A nanobody against the lactose/cellobiose-specific PTS IIB subunit of Anaerofustis

A phenylalanine on one of the target's helices marks this site, forming a nonpolar patch with nearby valine and leucine side chains beside a glutamate and an asparagine. The target is the lactose/cellobiose-specific IIB subunit of the phosphotransferase system (PTS) from Anaerofustis.

Target sequence: MITVLVVCGSGVATSTLASEKLKSLCKDENIEIDTYQCKTSDAKARKKMIDPDIIVTTTNMNEEFDIPVINGKALISEVGIKEFKLEFFEAMVKLLGSKSSSVQNG

Starting nanobody: AVQLQASGGGFVQPGGSLRLSCAASGFTFSNATMGWFRQAPGKEREFVSYILGNSGVTYYADSVKGRFTISRDNSKNTVYLQMNSLRAEDTATYYCAKGATGRSGITVEEYDYWGQGTQVTVSS

A model of the two together, with the target as the first chain:
């Protein structure tokens, strides 16, 4: 199960909307994910607490993370949603490959 | 009933090419992850490639990356594997598979339906 931390600037409603849209996009691919939400200011602490596989943000963040951080503004605006889907799912397939217990050089 | 029919295998010299097809029926193809696996005699079935249904994003085993291309045509309910620069090591039965609901990945357990396979033989 891939775990996603959804980071938004200020609004709880914005992070909920982004999280629900993200789950809908994954459902369209027949993929289940866990999502967690937080404000930008909480992202570092939440990343340590939750240990997510990927971060999707609807705002600019100053902090760098050792996991993928993907710009998810399109989840709110709908502008550039196709490009977001490609970027997000490219990261997802790499994560799904690395989480398998039978990953092998073929 | 879910059905997957793989075809397009054959005999080919090293360096040659083959294109495999897998015709699917009995499920909503357009949102299903589709994969290719292969199995040589005496070996376990190993992952080759998969493709997501909606976005079309692809993933490849390192051993085939750059030589094989997976694709799908949702209007024909068909997934393809274009195999170029074939090597003796690619000799195997190739199976197409449908990802289980809520799963996508590189392990056989993540796929719930399998085709009968098609033989690819790369002669030395």
């Amino acid at each position: 199960m891939i775990t996603v931390l959804v980071v938004c600037g200020s609004g709880v409603a914005t992070s909920t909307l982004a999280s629900e849209k993200l789950k809908s996009l994954c459902k369209d691919e027949n993929i289940e994910i866990d999502t967690y939400q937080c404000k930008t200011s909480d992202a570092k602490a939440r990343k340590k607490m939750i240990d997510p596989d990927i971060i999707v943000t609807t705002t600019n963040m100053n902090e760098e993370f050792d996991i993928p951080v993907i710009n998810g503004k399109a989840l709110i605006s709908e502008v550039g949603i196709k490009e977001f889907k490609l970027e997000f799912f490219e990261a997802m397939v790499k994560l799904l490959g690395s989480k398998s217990s039978s990953v092998q050089n073929g | 009933a879910v059905q997957l029919q793989a075809s397009g295998g054959g005999f080919v010299q090293p360096g040659g090419s083959l294109r495999l097809s897998c015709a699917a029926s009995g499920f909503t193809f357009s949102n299903a992850t589709m994969g290719w696996f292969r199995q040589a005699p005496g070996k376990e079935r190993e992952f080759v490639s998969y493709i997501l249904g909606n976005s079309g994003v692809t993933y490849y085993a390192d051993s085939v990356k750059g030589r094989f291309t997976i694709s799908r045509d949702n209007s024909k309910n068909t997934v393809y594997l274009q195999m170029n620069s074939l090597r003796a090591e690619d000799t195997a039965t190739y199976y197409c598979a449908k990802g289980a609901t809520g799963r996508s990945g590189i392990t056989v357990e993540e796929y719930d339906y399998w085709g009968q396979g098609t033989q690819v033989t790369v002669s030395s």

All structures and outcomes here are computed predictions, untested by experiment. Residues are numbered sequentially along each chain, without an antibody numbering scheme.

At the start, the binder's CDR2 loop makes most of the contact, covering target Phe89 and Val93 and hydrogen bonding to target Glu29, while CDR3 reaches target Asn30. Each candidate changes the binder and is compared with the parent sequence, the best design so far.

The first candidate changes tyrosine 59 to arginine and threonine 101 to serine, and predicted affinity decreases. In the parent, Tyr59 of CDR2 lies against target Val93 and Lys94, while Thr101 of CDR3 only grazes target Asn30. The variant has no reliable pose. Lost aromatic packing is a plausible cause, but the two changes cannot be separated.

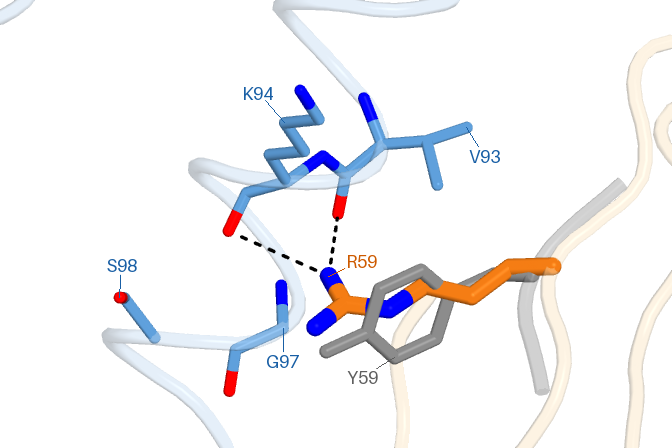
Tyrosine 59 to arginine, with the old side chain gray, the new one orange, and target residues including Val93 and Lys94 blue. Dashes in these pictures mark polar contacts in a single prediction; only those that persist from model to model count as bonds in the text.

Changing valine 57 to phenylalanine is predicted to be harmful. This CDR2 valine nestles among target Leu86, Phe89, Glu90 and Val93, along one face of a helix. The variant cannot be placed with confidence, which suggests that a ring is too large for the space.

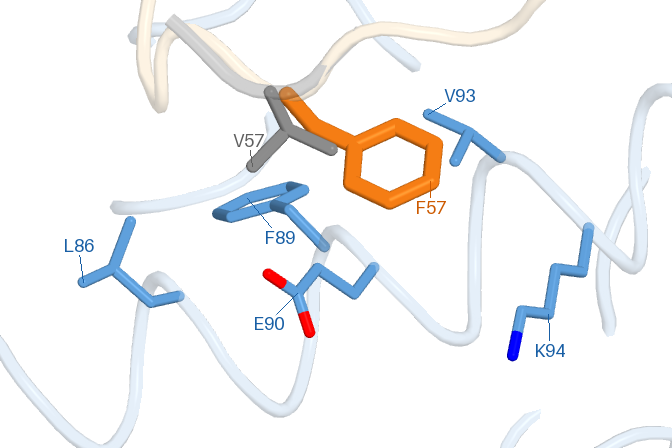
Valine 57 to phenylalanine, overlaid on the parent's pose, with target Leu86, Phe89, Glu90 and Val93.

With tyrosine 50 to valine, predicted affinity falls. Tyr50 in CDR2 both touches target Val93 and hydrogen bonds to its backbone. Valine is shorter and has no hydroxyl, so it probably cannot span the gap, and no dependable complex emerges.

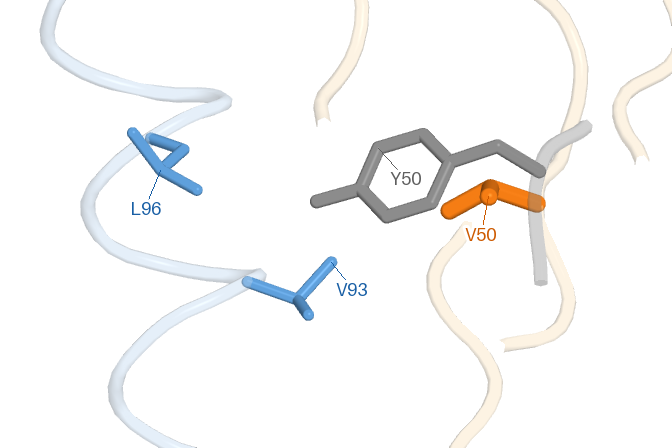
Tyrosine 50 to valine, near target Val93 and Leu96.

Leucine 52 to phenylalanine lowers predicted affinity. From CDR2, Leu52 sits between target Glu29 and Ile31 on one side and Phe89 and Val93 on the other. Phenylalanine is also nonpolar, yet leaves the pose uncertain, so shape seems to matter here.

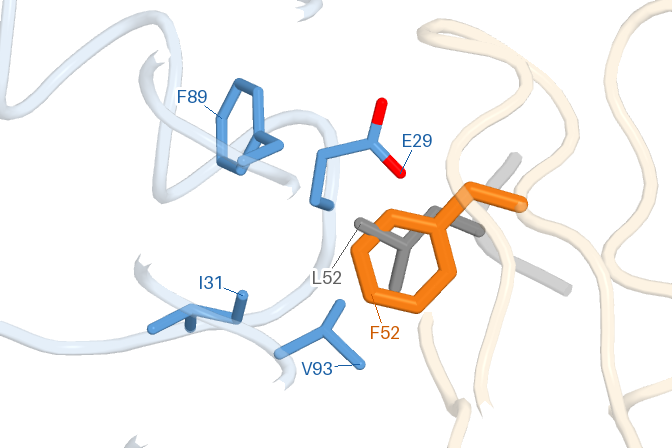
Leucine 52 to phenylalanine, among target Glu29, Ile31, Phe89 and Val93.

In CDR3, serine 104 to tyrosine is predicted to be harmful. The serine only brushes target Ile31 and Leu96. A large ring with a polar tip may fit poorly beside these aliphatic residues, although the variant's structure is too uncertain to show it.

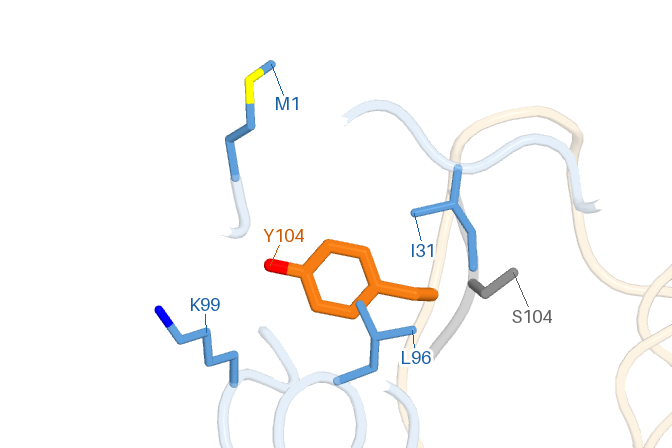
Serine 104 to tyrosine, near target Ile31 and Leu96.

Predicted affinity decreases on changing leucine 52 to arginine. Leucine's neighbors include the nonpolar target residues Ile31, Phe89 and Val93, and the variant finds no convincing position. Burying a charge there probably costs more than nearby target Glu29 could repay.

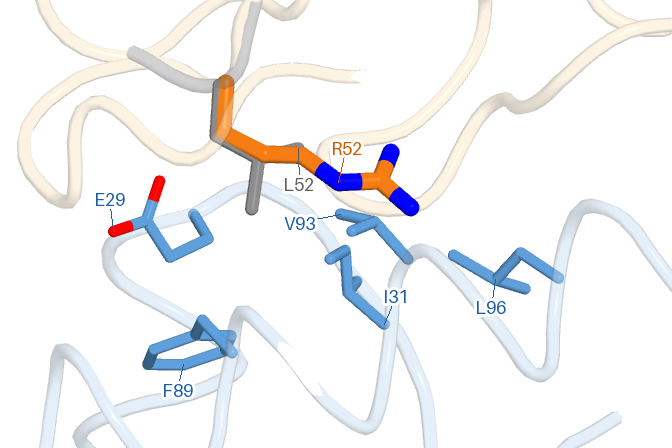
Leucine 52 to arginine, overlaid on the parent's pose, with target Glu29, Ile31, Phe89 and Val93.

Leucine 52 to lysine is predicted to be harmful as well. A flexible, charged chain replaces the branched one against target Phe89 and Val93, and the binding mode is unresolved. Taken with phenylalanine and arginine, this suggests a need for a compact, nonpolar side chain.

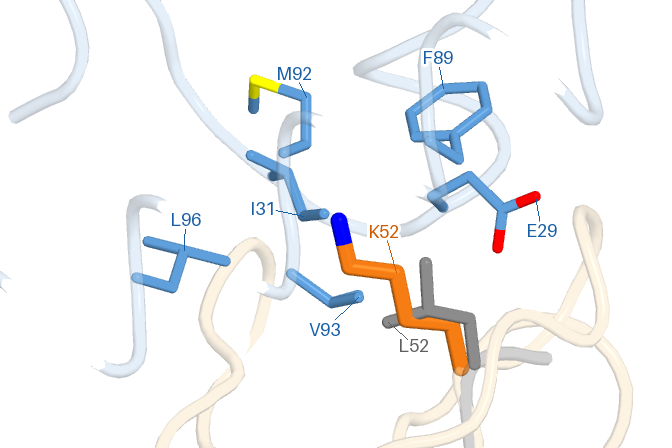
Leucine 52 to lysine, overlaid on the parent's pose, with target Glu29, Ile31, Phe89 and Val93.

Changing serine 55 to arginine reduces predicted affinity. Ser55 in CDR2 hydrogen bonds to target Glu29 through both backbone and hydroxyl, and rests on target Phe89. Arginine could in principle pair with a glutamate, but no trustworthy pose results, perhaps because it is too long for so close an approach.

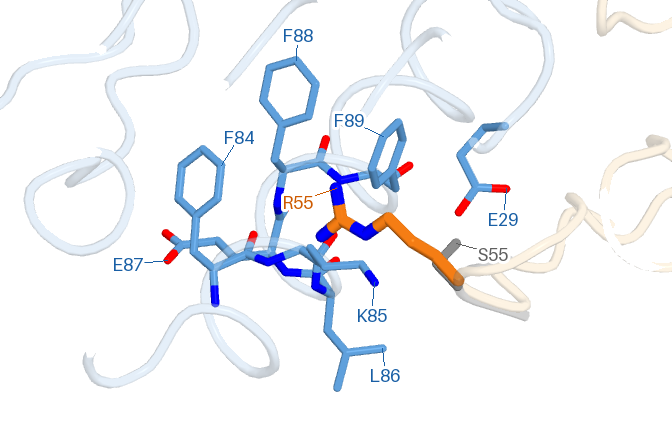
Serine 55 to arginine, overlaid on the parent's pose, with target Glu29, Lys85 and Phe89.

Together, asparagine 54 to glycine and alanine 100 to asparagine are predicted to be harmful. Asn54 in CDR2 touches target Asp28 and Glu29 and hydrogen bonds to target Lys85, whereas Ala100 in CDR3 hardly meets target Asn30. Glycine may loosen the loop, but with paired changes and no settled pose, the cause stays open.

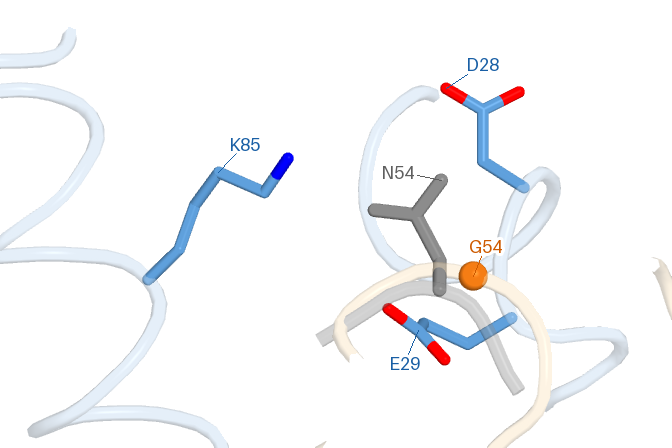
Asparagine 54 to glycine, beside target Asp28, Glu29 and Lys85.

The next candidate combines alanine 100 to histidine with serine 104 to valine, and predicted affinity increases. His100 makes no lasting contact, but Val104 packs against target Ile31 and Leu96, which serine scarcely reached. A modest nonpolar side chain seems to fit where tyrosine did not, though neither change is tested alone. Both enter the parent sequence.

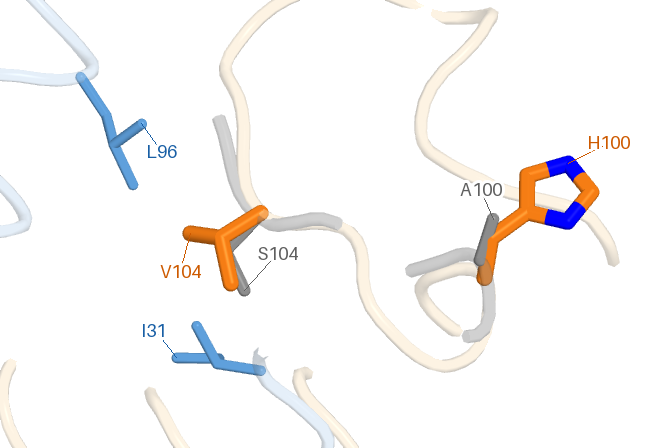
Serine 104 to valine and alanine 100 to histidine, with target Ile31 and Leu96.

Asparagine 54 to isoleucine is predicted to be harmless, with no clear gain. Isoleucine keeps the packing and backbone hydrogen bond with target Glu29 but gives up target Asp28 and Lys85. Binder Leu52 also loses touch with target Glu29 and Val93, and binder Val57 with target Leu86. The asparagine side chain thus appears dispensable, but the parent sequence is kept.

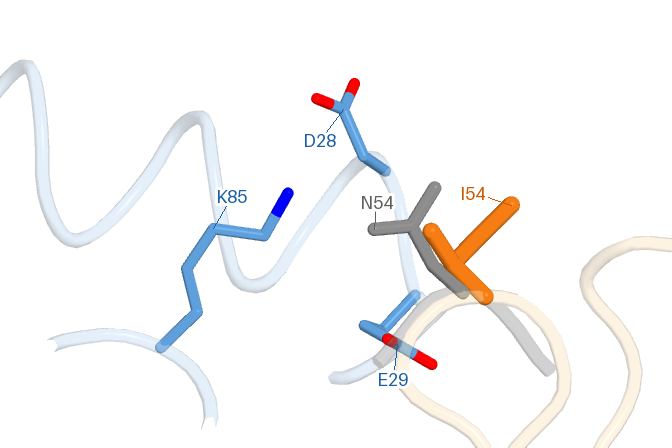
Asparagine 54 to isoleucine, beside target Asp28, Glu29 and Lys85.

With valine 57 to tyrosine, predicted affinity decreases sharply. Valine's fit against the target helix from Leu86 to Val93 gives way to an uncertain arrangement. As with phenylalanine, the likely problem is aromatic bulk.

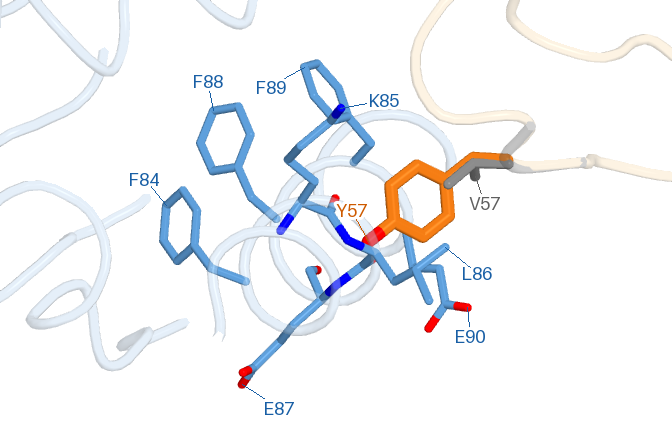
Valine 57 to tyrosine, overlaid on the parent's pose, with target Leu86, Phe89 and Glu90.

Threonine 101 to tyrosine leaves predicted affinity about the same. In the current parent, Thr101 rests against target Asn30, and tyrosine does likewise. The larger side chain finds no new partner, and the change is not carried forward.

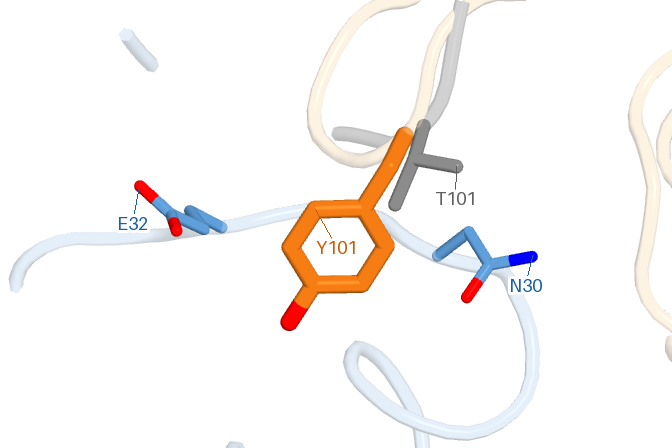
Threonine 101 to tyrosine, near target Asn30 and Glu32.

Pairing glycine 53 to lysine with tyrosine 59 to threonine is predicted to be very harmful. The backbone of Gly53 in CDR2 hydrogen bonds to target Glu29, and Tyr59 now covers target Val93 and Gly97. The variant cannot be positioned reliably. Lysine may crowd the loop, threonine may fall short of the helix, or both.

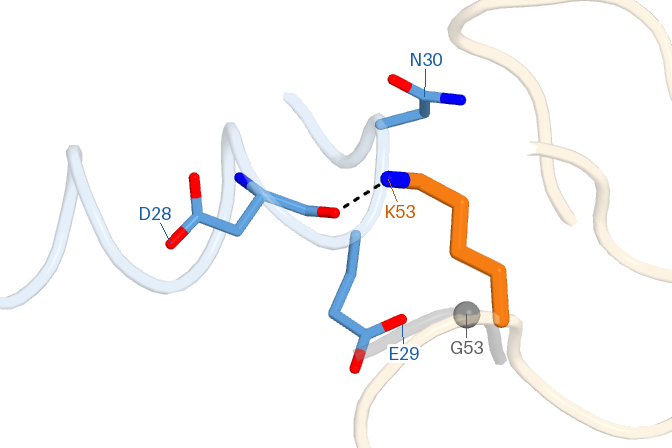
Glycine 53 to lysine, beside target Asp28, Glu29 and Asn30.

Glycine 53 to serine with tyrosine 59 to isoleucine also brings a large decrease in predicted affinity. The same contacts with target Glu29, Val93 and Gly97 are at stake, and again no clear pose forms. Every candidate lacking Tyr59 has fared worse, which hints that its ring matters, but each carried a second change.

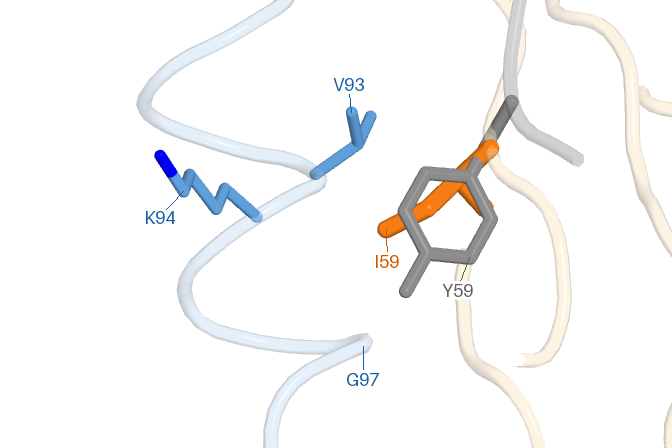
Tyrosine 59 to isoleucine, near target Val93, Lys94 and Gly97.

When leucine 52 to tyrosine accompanies glycine 102 to tyrosine, predicted affinity drops steeply. In the parent, Leu52 occupies the nonpolar patch and Gly102 of CDR3 shares a backbone hydrogen bond with target Asn30. The new contacts cannot be trusted. The earlier results at position 52 make that change a suspect and leave the effect at 102 unknown.

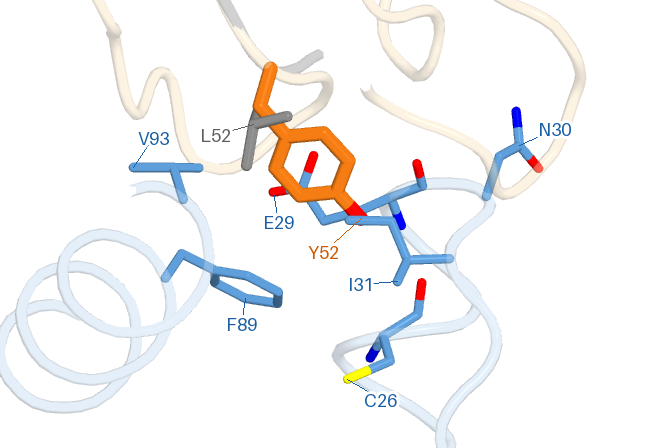
Leucine 52 to tyrosine, overlaid on the parent's pose, with target Glu29, Ile31, Phe89 and Val93.

Glycine 102 to leucine is predicted to be very helpful. The backbone still hydrogen bonds to target Asn30, and the new side chain packs against that residue too. This added surface apparently outweighs the loss of contact between binder Leu52 and target Ile31, and between binder Thr101 and target Asn30. Leu102 joins the parent sequence.

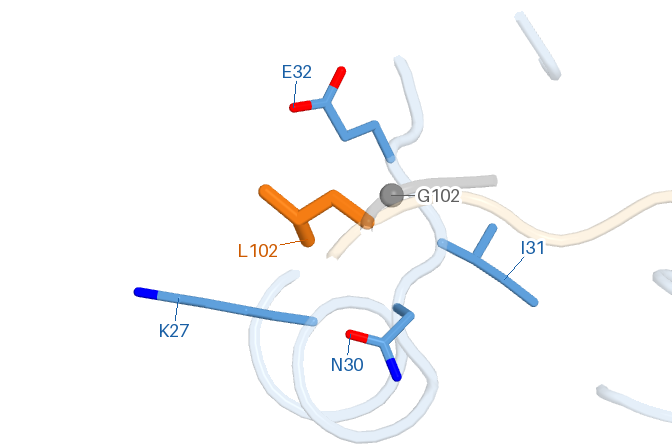
Glycine 102 to leucine, with target Lys27, Asn30, Ile31 and Glu32.

Valine 57 to phenylalanine plus arginine 103 to asparagine greatly decreases predicted affinity. In the parent, Val57 sits against the target helix and Arg103 of CDR3 bonds backbone to backbone with target Asn30. The variant lacks a credible pose. Phenylalanine at 57 was already unfavorable alone, so the role of the arginine side chain remains unclear.

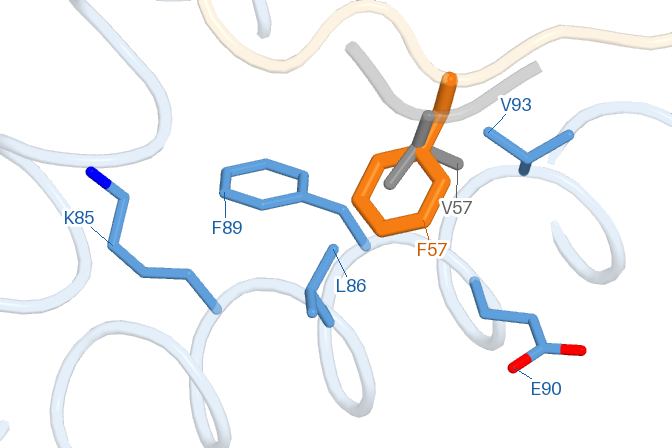
Valine 57 to phenylalanine, among target Leu86, Phe89, Glu90 and Val93.

With glycine 53 to proline, predicted affinity increases greatly. Proline has no amide hydrogen, and it trades glycine's backbone hydrogen bond to target Glu29 for packing on that residue. Elsewhere, binder Thr33 gains a hydrogen bond to target Asn30, and binder Ser55 gains contact with target Phe89. The ring may hold CDR2 in a shape that suits the site, and the change is kept.

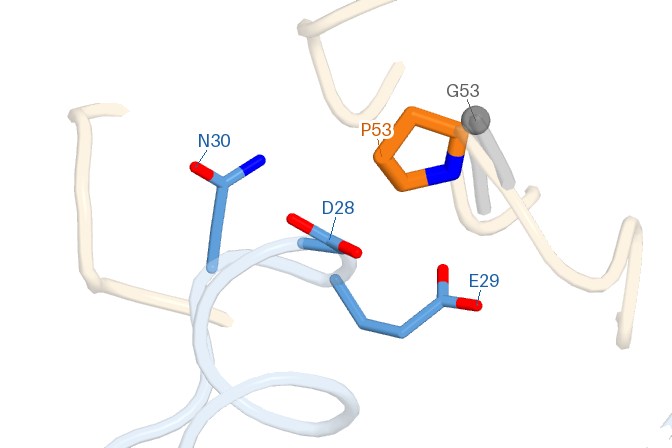
Glycine 53 to proline, beside target Asp28, Glu29 and Asn30.

This candidate is the best overall, with a confidently modelled interface and a predicted affinity far above that of the start. It carries glycine 53 to proline, alanine 100 to histidine, glycine 102 to leucine and serine 104 to valine.

Final sequence: AVQLQASGGGFVQPGGSLRLSCAASGFTFSNATMGWFRQAPGKEREFVSYILPNSGVTYYADSVKGRFTISRDNSKNTVYLQMNSLRAEDTATYYCAKGHTLRVGITVEEYDYWGQGTQVTVSS

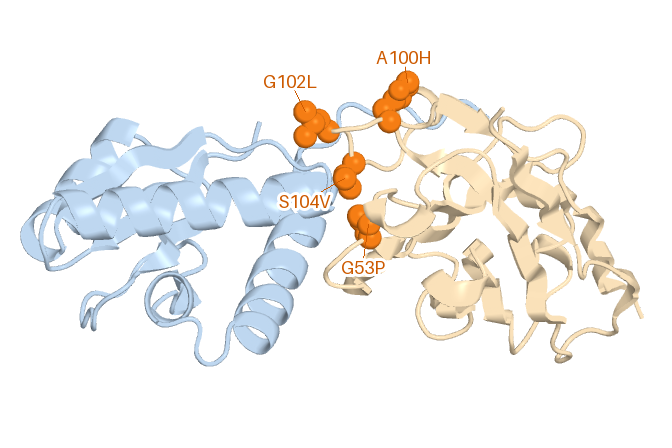
The whole final complex, with the target pale blue, the binder pale orange, and side chains that differ from the start as orange spheres.

Against this target, the predictions favor a CDR2 that closely fits the helix bearing Phe89 and Val93. On the binder, that means compact aliphatic side chains at Leu52 and Val57, tyrosine at 50 and probably tyrosine at 59. Around target Glu29, they favor proline at 53, a small hydrogen-bonding serine at 55 and a backbone bond from 54, where isoleucine is tolerated.

The other part of the modelled interface surrounds target Asn30, which receives hydrogen bonds from binder Asn31, Thr33 and Arg103. Here the predictions favor moderate nonpolar side chains: leucine at 102 against target Lys27 and Asn30, and probably valine at 104 against target Ile31 and Leu96. Tyrosine at 101 adds no clear benefit. They disfavor aromatic rings at 52, 57 and 104, long positive side chains at 52 and 55, and shortening Tyr50 to valine.